Fitting an antibody to a helical site on a Meloidogyne CID domain

A surface that mixes hydrocarbon with charge poses a double problem: a binder must cover the nonpolar side chains without stranding their polar neighbours away from water. The site considered here, on a CID domain-containing protein from Meloidogyne, has leucine and isoleucine among helical acids and amides, with a loop alongside. The binder is an antibody Fv with heavy (HC) and light (LC) chains.

The target, possibly one domain of the full protein: MVSASEAAEEYRAVLSDLSRNDKTQINLLTILAEDYASYSSEIVGVIEETLYKCSVPLKIVMLYVIDSIVKNVQITGGYRELFAKKIVDMIVHVFKEVDIS

The starting Fv: VH: DVQLQESGPSLVKPSQTLSLTCSVTGDSVSSDVWSWIRKFPGNRLEYMGYVHDSRRHYYNPSLKSRISITRDTSKNQYYLDLNSVTTEDTATYYCANAYGYYWGQGTLVTVSA VL: DIVLTQSPATLSVTPGNSVSLSCRASQSIGNGLHWYQQKSHESPRLLIKAASTLMSGIPSRFSGSGSGTDFTLSINSVETEDFGMYFCQQRYVALKTFGGGTKLEIK

Numbering is sequential along each chain, and residues without HC or LC belong to the target. All structures and outcomes are computed, not measured, with each effect judged from a predicted interface. Every variant is compared with the parent, the best design up to that point.

The first variant has isoleucine in place of HC Val33 (CDR-H1) and phenylalanine in place of LC Tyr92 (CDR-L3). Relative to the parent, predicted binding improves. The larger HC Ile33 still lies against Asn27, Leu28 and Ile31, and LC Phe92 meets Ser38 without the hydroxyl. HC Arg55 also gains a salt bridge to Asp17. Neither edit can be credited alone, and both are kept.

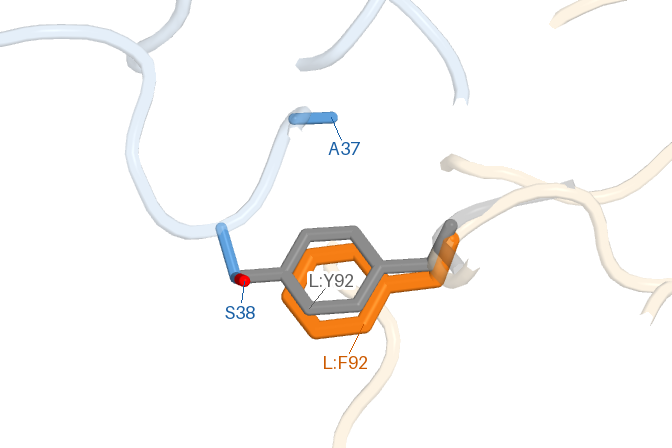
Phenylalanine in place of LC Tyr92 near Ala37 and Ser38, with old side chains gray, new ones orange and target residues blue. Dashes in these pictures mark polar contacts in a single prediction; the text goes by what most predictions agree on, which may be fewer bonds.

Aspartate in place of HC Ser31 (CDR-H1), with arginine in place of HC Tyr50 (CDR-H2), is predicted to be roughly affinity-neutral. HC Arg50 turns a hydrogen bond to Asp35 into a salt bridge, while HC Asp31 stays against Lys23. Elsewhere, salt bridges both form and break, so gains may offset losses. The parent stands.

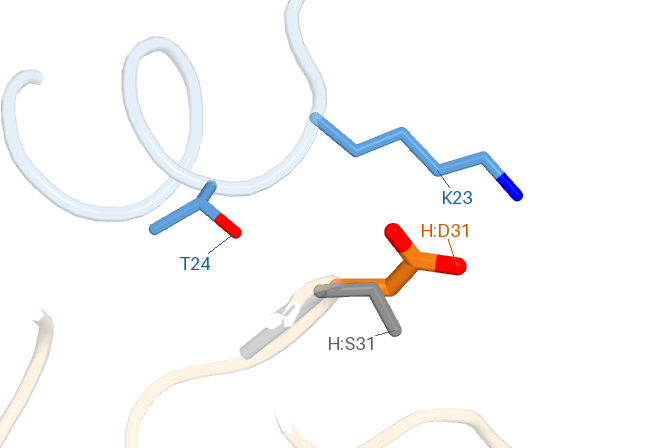
Aspartate in place of HC Ser31, beside Lys23 and Thr24.

With aspartate in place of LC Asn31 (CDR-L1), the computed strength of binding grows. The residue keeps its contact with Ile75 and its hydrogen bonds to Thr76, but loses one to the Gln74 backbone. Meanwhile HC Arg56 trades Glu10 for Asp17 and touches Val14. A carboxylate may accept the Thr76 bonds better than an amide, though the contacts leave the cause open. The edit is retained.

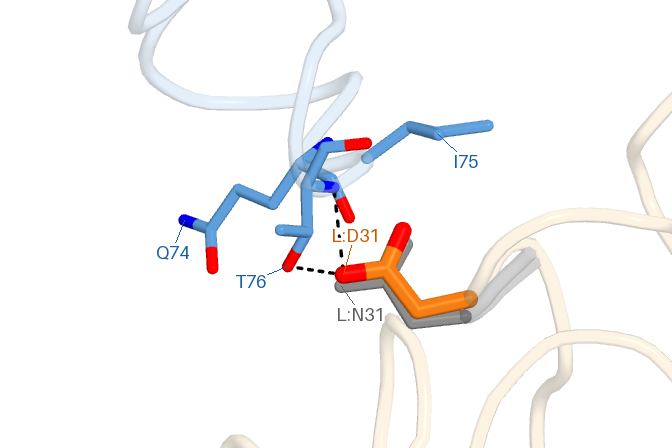
Aspartate in place of LC Asn31, beside Gln74, Ile75 and Thr76.

Aspartate in place of HC Ser31 returns, now with isoleucine in place of LC Thr53 (CDR-L2). Modelled binding improves, and both edits join the parent. LC Ile53 exchanges a hydrogen bond to Gln74 for nonpolar contact with it. HC Asp31 keeps the serine's contacts and puts negative charge near Lys23, although no salt bridge appears.

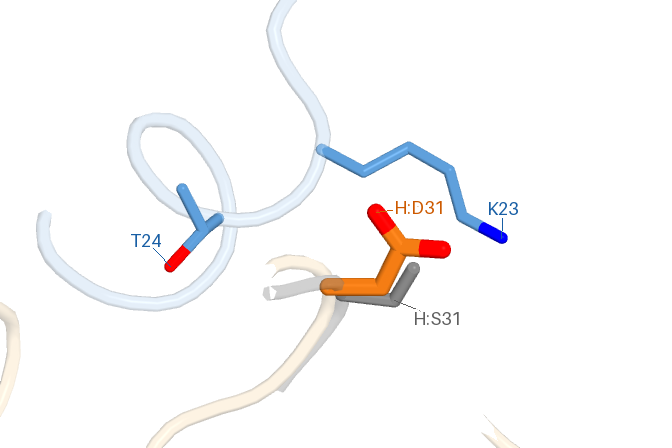
Aspartate in place of HC Ser31, with Lys23 and Thr24.

Tyrosine in place of HC His52 (CDR-H2) is predicted to be affinity-reducing. The larger ring preserves the contacts with Thr24 and Leu28 and the hydrogen bond to Gln25, against which it now also rests. However, HC Arg56 leaves Leu28, suggesting that these two binder side chains fit poorly together. The edit is set aside.

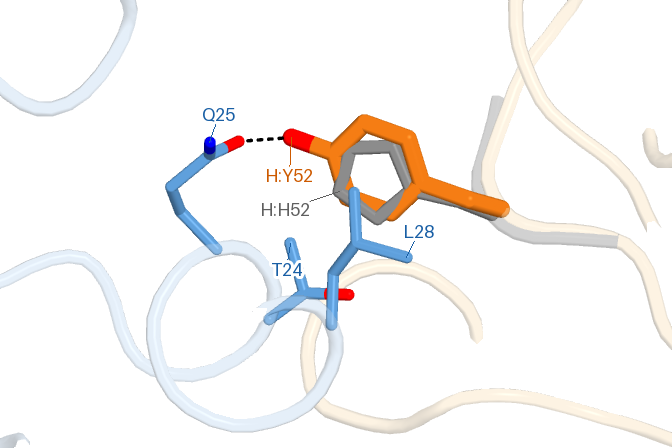
Tyrosine in place of HC His52, among Thr24, Gln25 and Leu28.

With arginine in place of HC Tyr99 and lysine in place of HC Tyr101, both in CDR-H3, the predicted strength of binding shrinks sharply. HC Tyr99 lies across Asn27, Thr30, Ile31 and Asn72 and hydrogen-bonds to Asn27, whereas arginine touches only Asn72. HC Lys101 loses the hydrogen bond to Asn72 and finds no lasting partner. Flexible cations seem poor substitutes for rings on this uncharged patch.

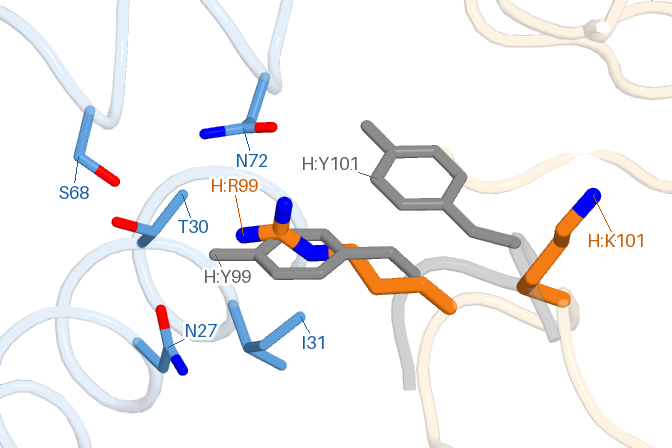
Arginine and lysine in place of HC Tyr99 and HC Tyr101, near Asn27, Thr30, Ile31 and Asn72.

Threonine in place of HC Tyr99 comes with serine in place of the framework residue LC Lys49. Expected binding deteriorates greatly, and the complex cannot be modelled reliably. Threonine is probably too short to cover the ring's patch, and serine too short to reproduce the lysine's hydrogen bonds to Gln74 and the Lys71 backbone.

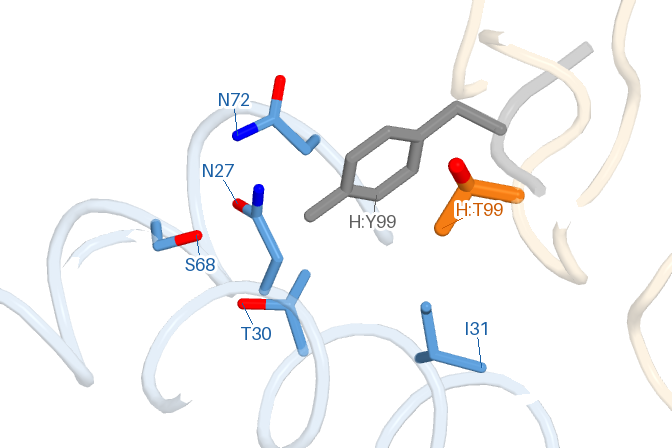
Threonine in place of HC Tyr99, with Asn27, Thr30, Ile31 and Asn72.

Asparagine in place of both HC Tyr50 and LC Arg91 (CDR-L3) is predicted to be strongly affinity-reducing. In the parent, the tyrosine touches Ile31 and bonds to Asp35, while the arginine forms a salt bridge with Glu34. The variant's placement is uncertain, but short, neutral amides plausibly leave these acids without partners.

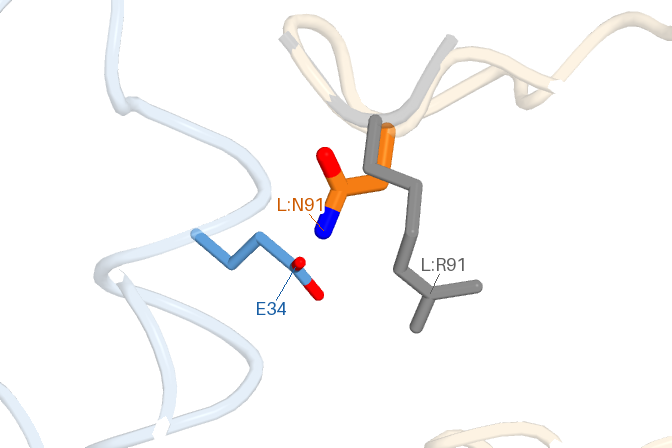
Asparagine in place of LC Arg91 near Glu34, with the variant laid onto the parent's pose.

For the variant with tyrosine in place of both LC Arg91 and LC Ala94 (CDR-L3), the computed strength of binding falls steeply, again without a dependable structure. The charge facing Glu34 is gone. Also, LC Ala94 sits close enough to Asp35 for their backbones to hydrogen-bond, so a ring may not fit there.

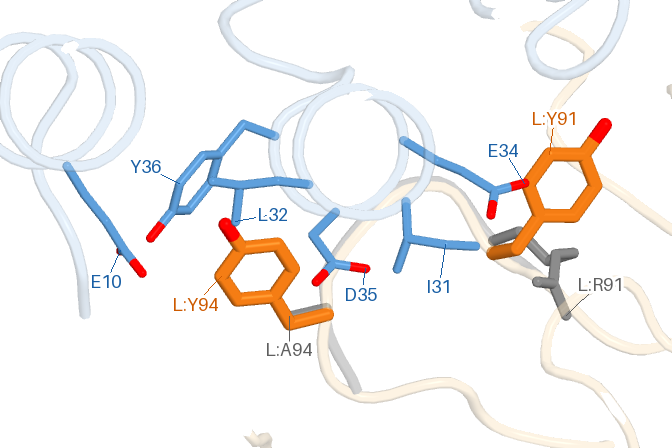
Tyrosine in place of LC Arg91 and LC Ala94 near Glu34 and Asp35, with the variant laid onto the parent's pose.

With phenylalanine in place of HC Ile33 and alanine in place of LC Gly32 (CDR-L1), predicted binding deteriorates severely. No trustworthy arrangement emerges. HC Ile33 already meets Asn27, Leu28 and Ile31, where a rigid ring could cause crowding. The glycine only grazes Ile75, but its replacement may contribute too.

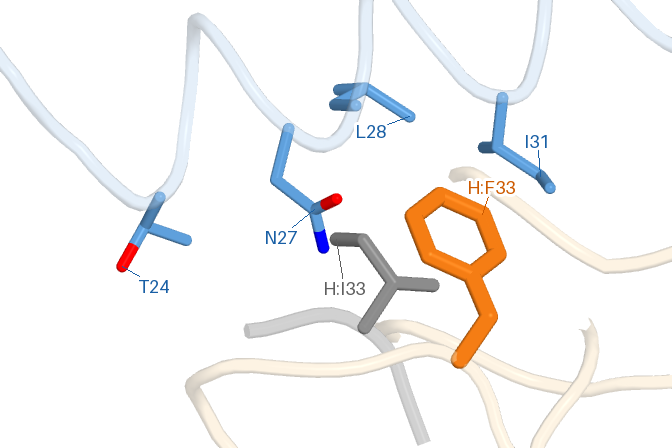
Phenylalanine in place of HC Ile33, near Asn27, Leu28 and Ile31.

Isoleucine in place of HC Tyr50 is, by computation, strongly affinity-reducing. It scarcely reaches Ile31 or Asp35 and cannot hydrogen-bond to the acid, and HC His52 slips off Thr24. This lone edit suggests that hydrophobicity is not enough here: the earlier arginine, like tyrosine, has length and a polar tip.

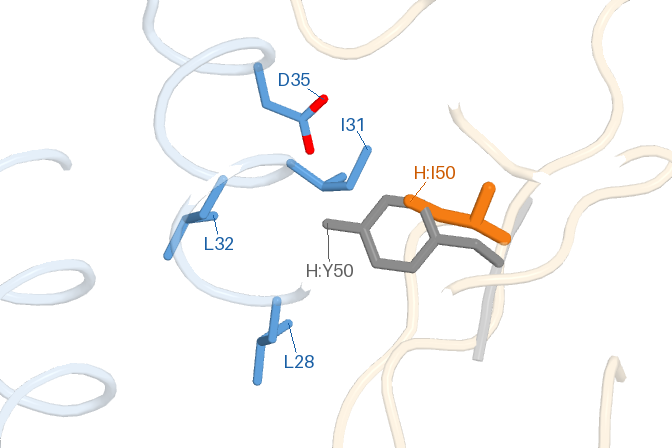
Isoleucine in place of HC Tyr50, near Ile31 and Asp35.

Another variant combines tyrosine in place of HC His52, tyrosine in place of HC Arg56 (CDR-H2) and phenylalanine in place of HC Tyr99. The modelled strength of binding grows, and all three are carried forward. HC Tyr56 covers Val14 and Leu28, replacing the salt bridge to Asp17 with a hydrogen bond. HC Tyr52 rests on Thr24, Gln25 and Leu28 but no longer bonds to Gln25, and HC Phe99 keeps the ring contacts without the bond to Asn27. Since HC Tyr52 alone is unfavorable, it may suit its new neighbour better, or the other edits may outweigh it.

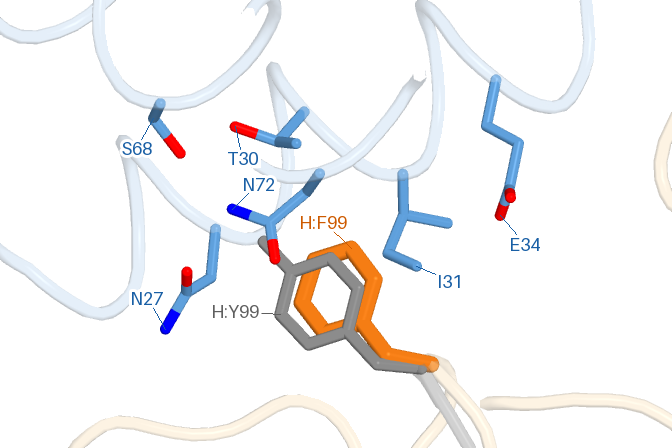
Phenylalanine in place of HC Tyr99, against Asn27, Thr30, Ile31 and Asn72.

With leucine in place of LC Gly30 and serine in place of LC Gly32, both in CDR-L1, predicted binding improves. The leucine brushes Ile75, where glycine has no steady contact, the serine remains marginal, and LC Lys49 regains its hydrogen bond to Gln74. These small changes explain little, although replacing glycines could stiffen the loop. Both edits are adopted.

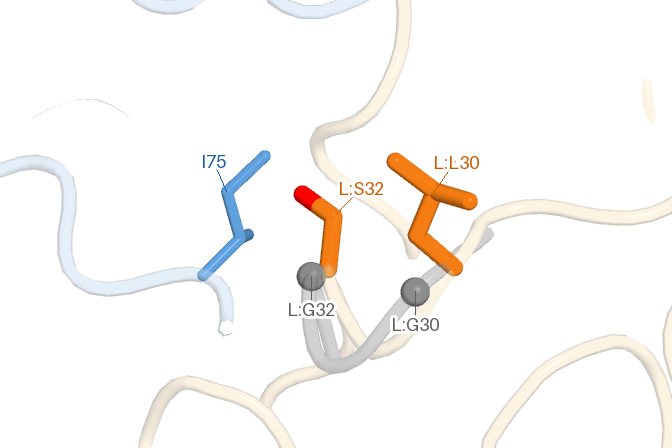
Leucine and serine in place of LC Gly30 and LC Gly32, beside Ile75.

Phenylalanine in place of HC Tyr50, with asparagine in place of HC Tyr101, is expected to be affinity-reducing. HC Phe50 keeps Ile31 and adds Leu28 but cannot bond to Asp35, and HC Asn101 loses hold of Asn72. The added nonpolar contact apparently does not repay the lost hydrogen bonds.

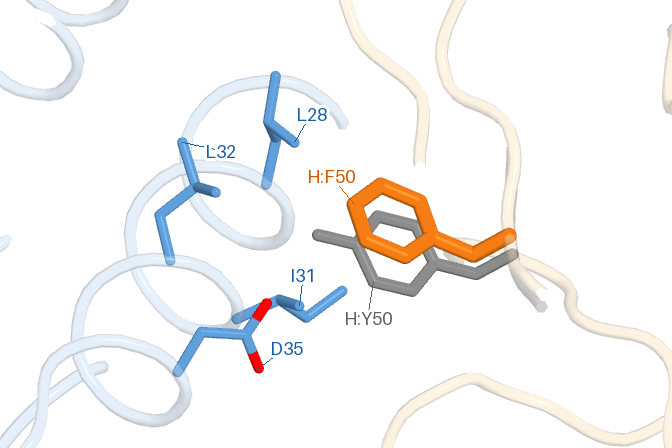
Phenylalanine in place of HC Tyr50, near Leu28, Ile31 and Asp35.

With lysine in place of HC Arg55 (CDR-H2) and methionine in place of HC Phe99, the predicted strength of binding shrinks. The salt bridge to Asp17 survives, as do the contacts with Thr30, Ile31 and Asn72, so lost partners are not the explanation. A flat ring or guanidinium group may simply fit better than a flexible replacement.

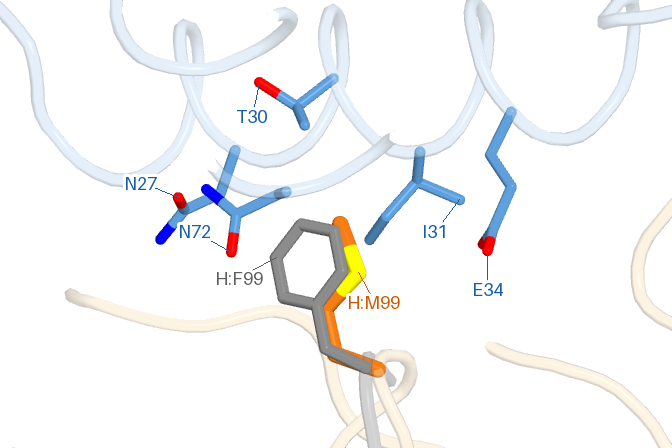
Methionine in place of HC Phe99, near Thr30, Ile31 and Asn72.

Valine in place of HC Ile33 and asparagine in place of LC Asp31 restore two starting residues. Computed binding persists essentially unchanged, and the parent stays. The valine still touches Asn27 and Leu28, and the asparagine keeps the Thr76 bonds while recovering the one to the Gln74 backbone. The earlier advantage of LC Asp31 may therefore depend on context, or be masked by the paired edit.

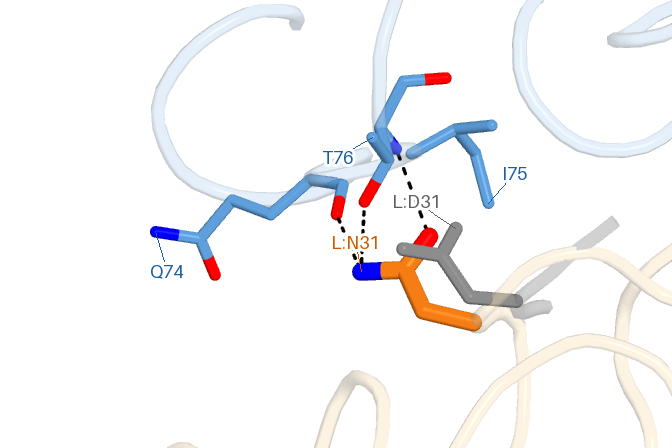
Asparagine in place of LC Asp31, beside Gln74, Ile75 and Thr76.

Arginine in place of HC Ile33, with asparagine in place of HC Tyr101, is predicted to be strongly affinity-reducing. The arginine leaves Asn27 and Leu28 for Ile31 and a salt bridge with Asp35, while HC Asn101 again misses Asn72. Heavy-chain contacts with Lys23, Thr24 and Gln25 also disappear, suggesting that the new ion pair comes at the cost of the surrounding fit.

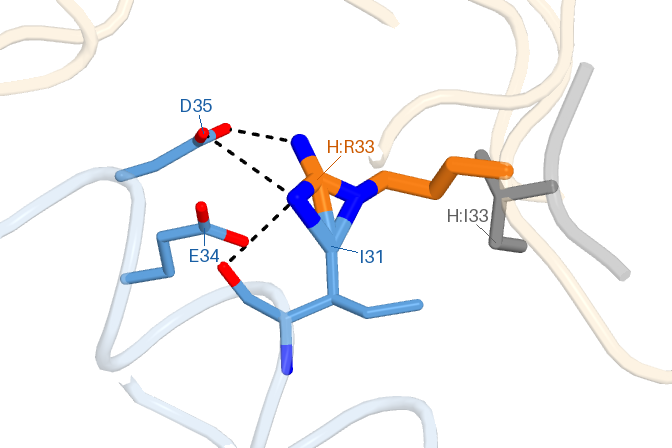
Arginine in place of HC Ile33 near Ile31, Glu34 and Asp35, with the parent laid onto the new pose.

The best design overall is thus the parent that gains LC Leu30 and LC Ser32. It also carries HC Asp31, Ile33, Tyr52, Tyr56 and Phe99, and LC Asp31, Ile53 and Phe92. Its interface is modelled with confidence, and its predicted binding is far better than at the start.

The final Fv: VH: DVQLQESGPSLVKPSQTLSLTCSVTGDSVSDDIWSWIRKFPGNRLEYMGYVYDSRYHYYNPSLKSRISITRDTSKNQYYLDLNSVTTEDTATYYCANAFGYYWGQGTLVTVSA VL: DIVLTQSPATLSVTPGNSVSLSCRASQSILDSLHWYQQKSHESPRLLIKAASILMSGIPSRFSGSGSGTDFTLSINSVETEDFGMYFCQQRFVALKTFGGGTKLEIK

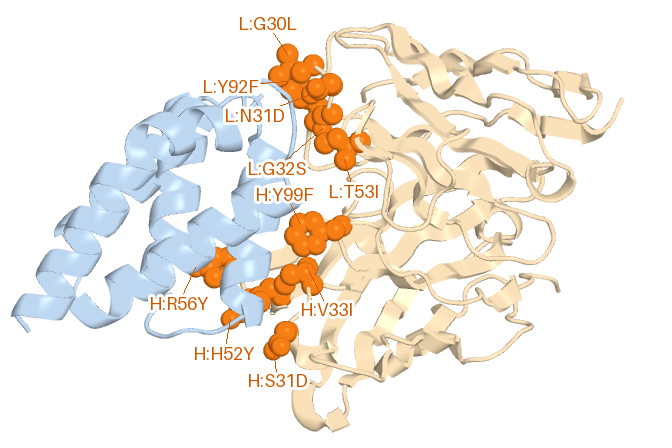
The final complex, with the target pale blue, the binder pale orange and side chains that differ from the start as orange spheres.

For this target, the predictions favor close cover of the helical face around Leu28 and Ile31: a compact branched side chain at HC position 33, an aromatic ring at HC 99, and tyrosine at HC 52 when accompanied by HC Tyr56 and HC Phe99. They favor long polar partners for the acids, with HC Tyr50 and LC Lys96 at Asp35, LC Arg91 at Glu34 and HC Arg55 at Asp17. Toward the loop, the preferred designs keep HC Tyr101 at Asn72, LC Lys49 at Lys71 and Gln74, and aspartate or asparagine at LC 31 for Thr76. The changes to avoid, mostly judged from paired edits, are bulk at HC 33 or LC 94, short or wholly nonpolar residues at HC 50, loss of the CDR-H3 rings, and removal of the charge at LC 91.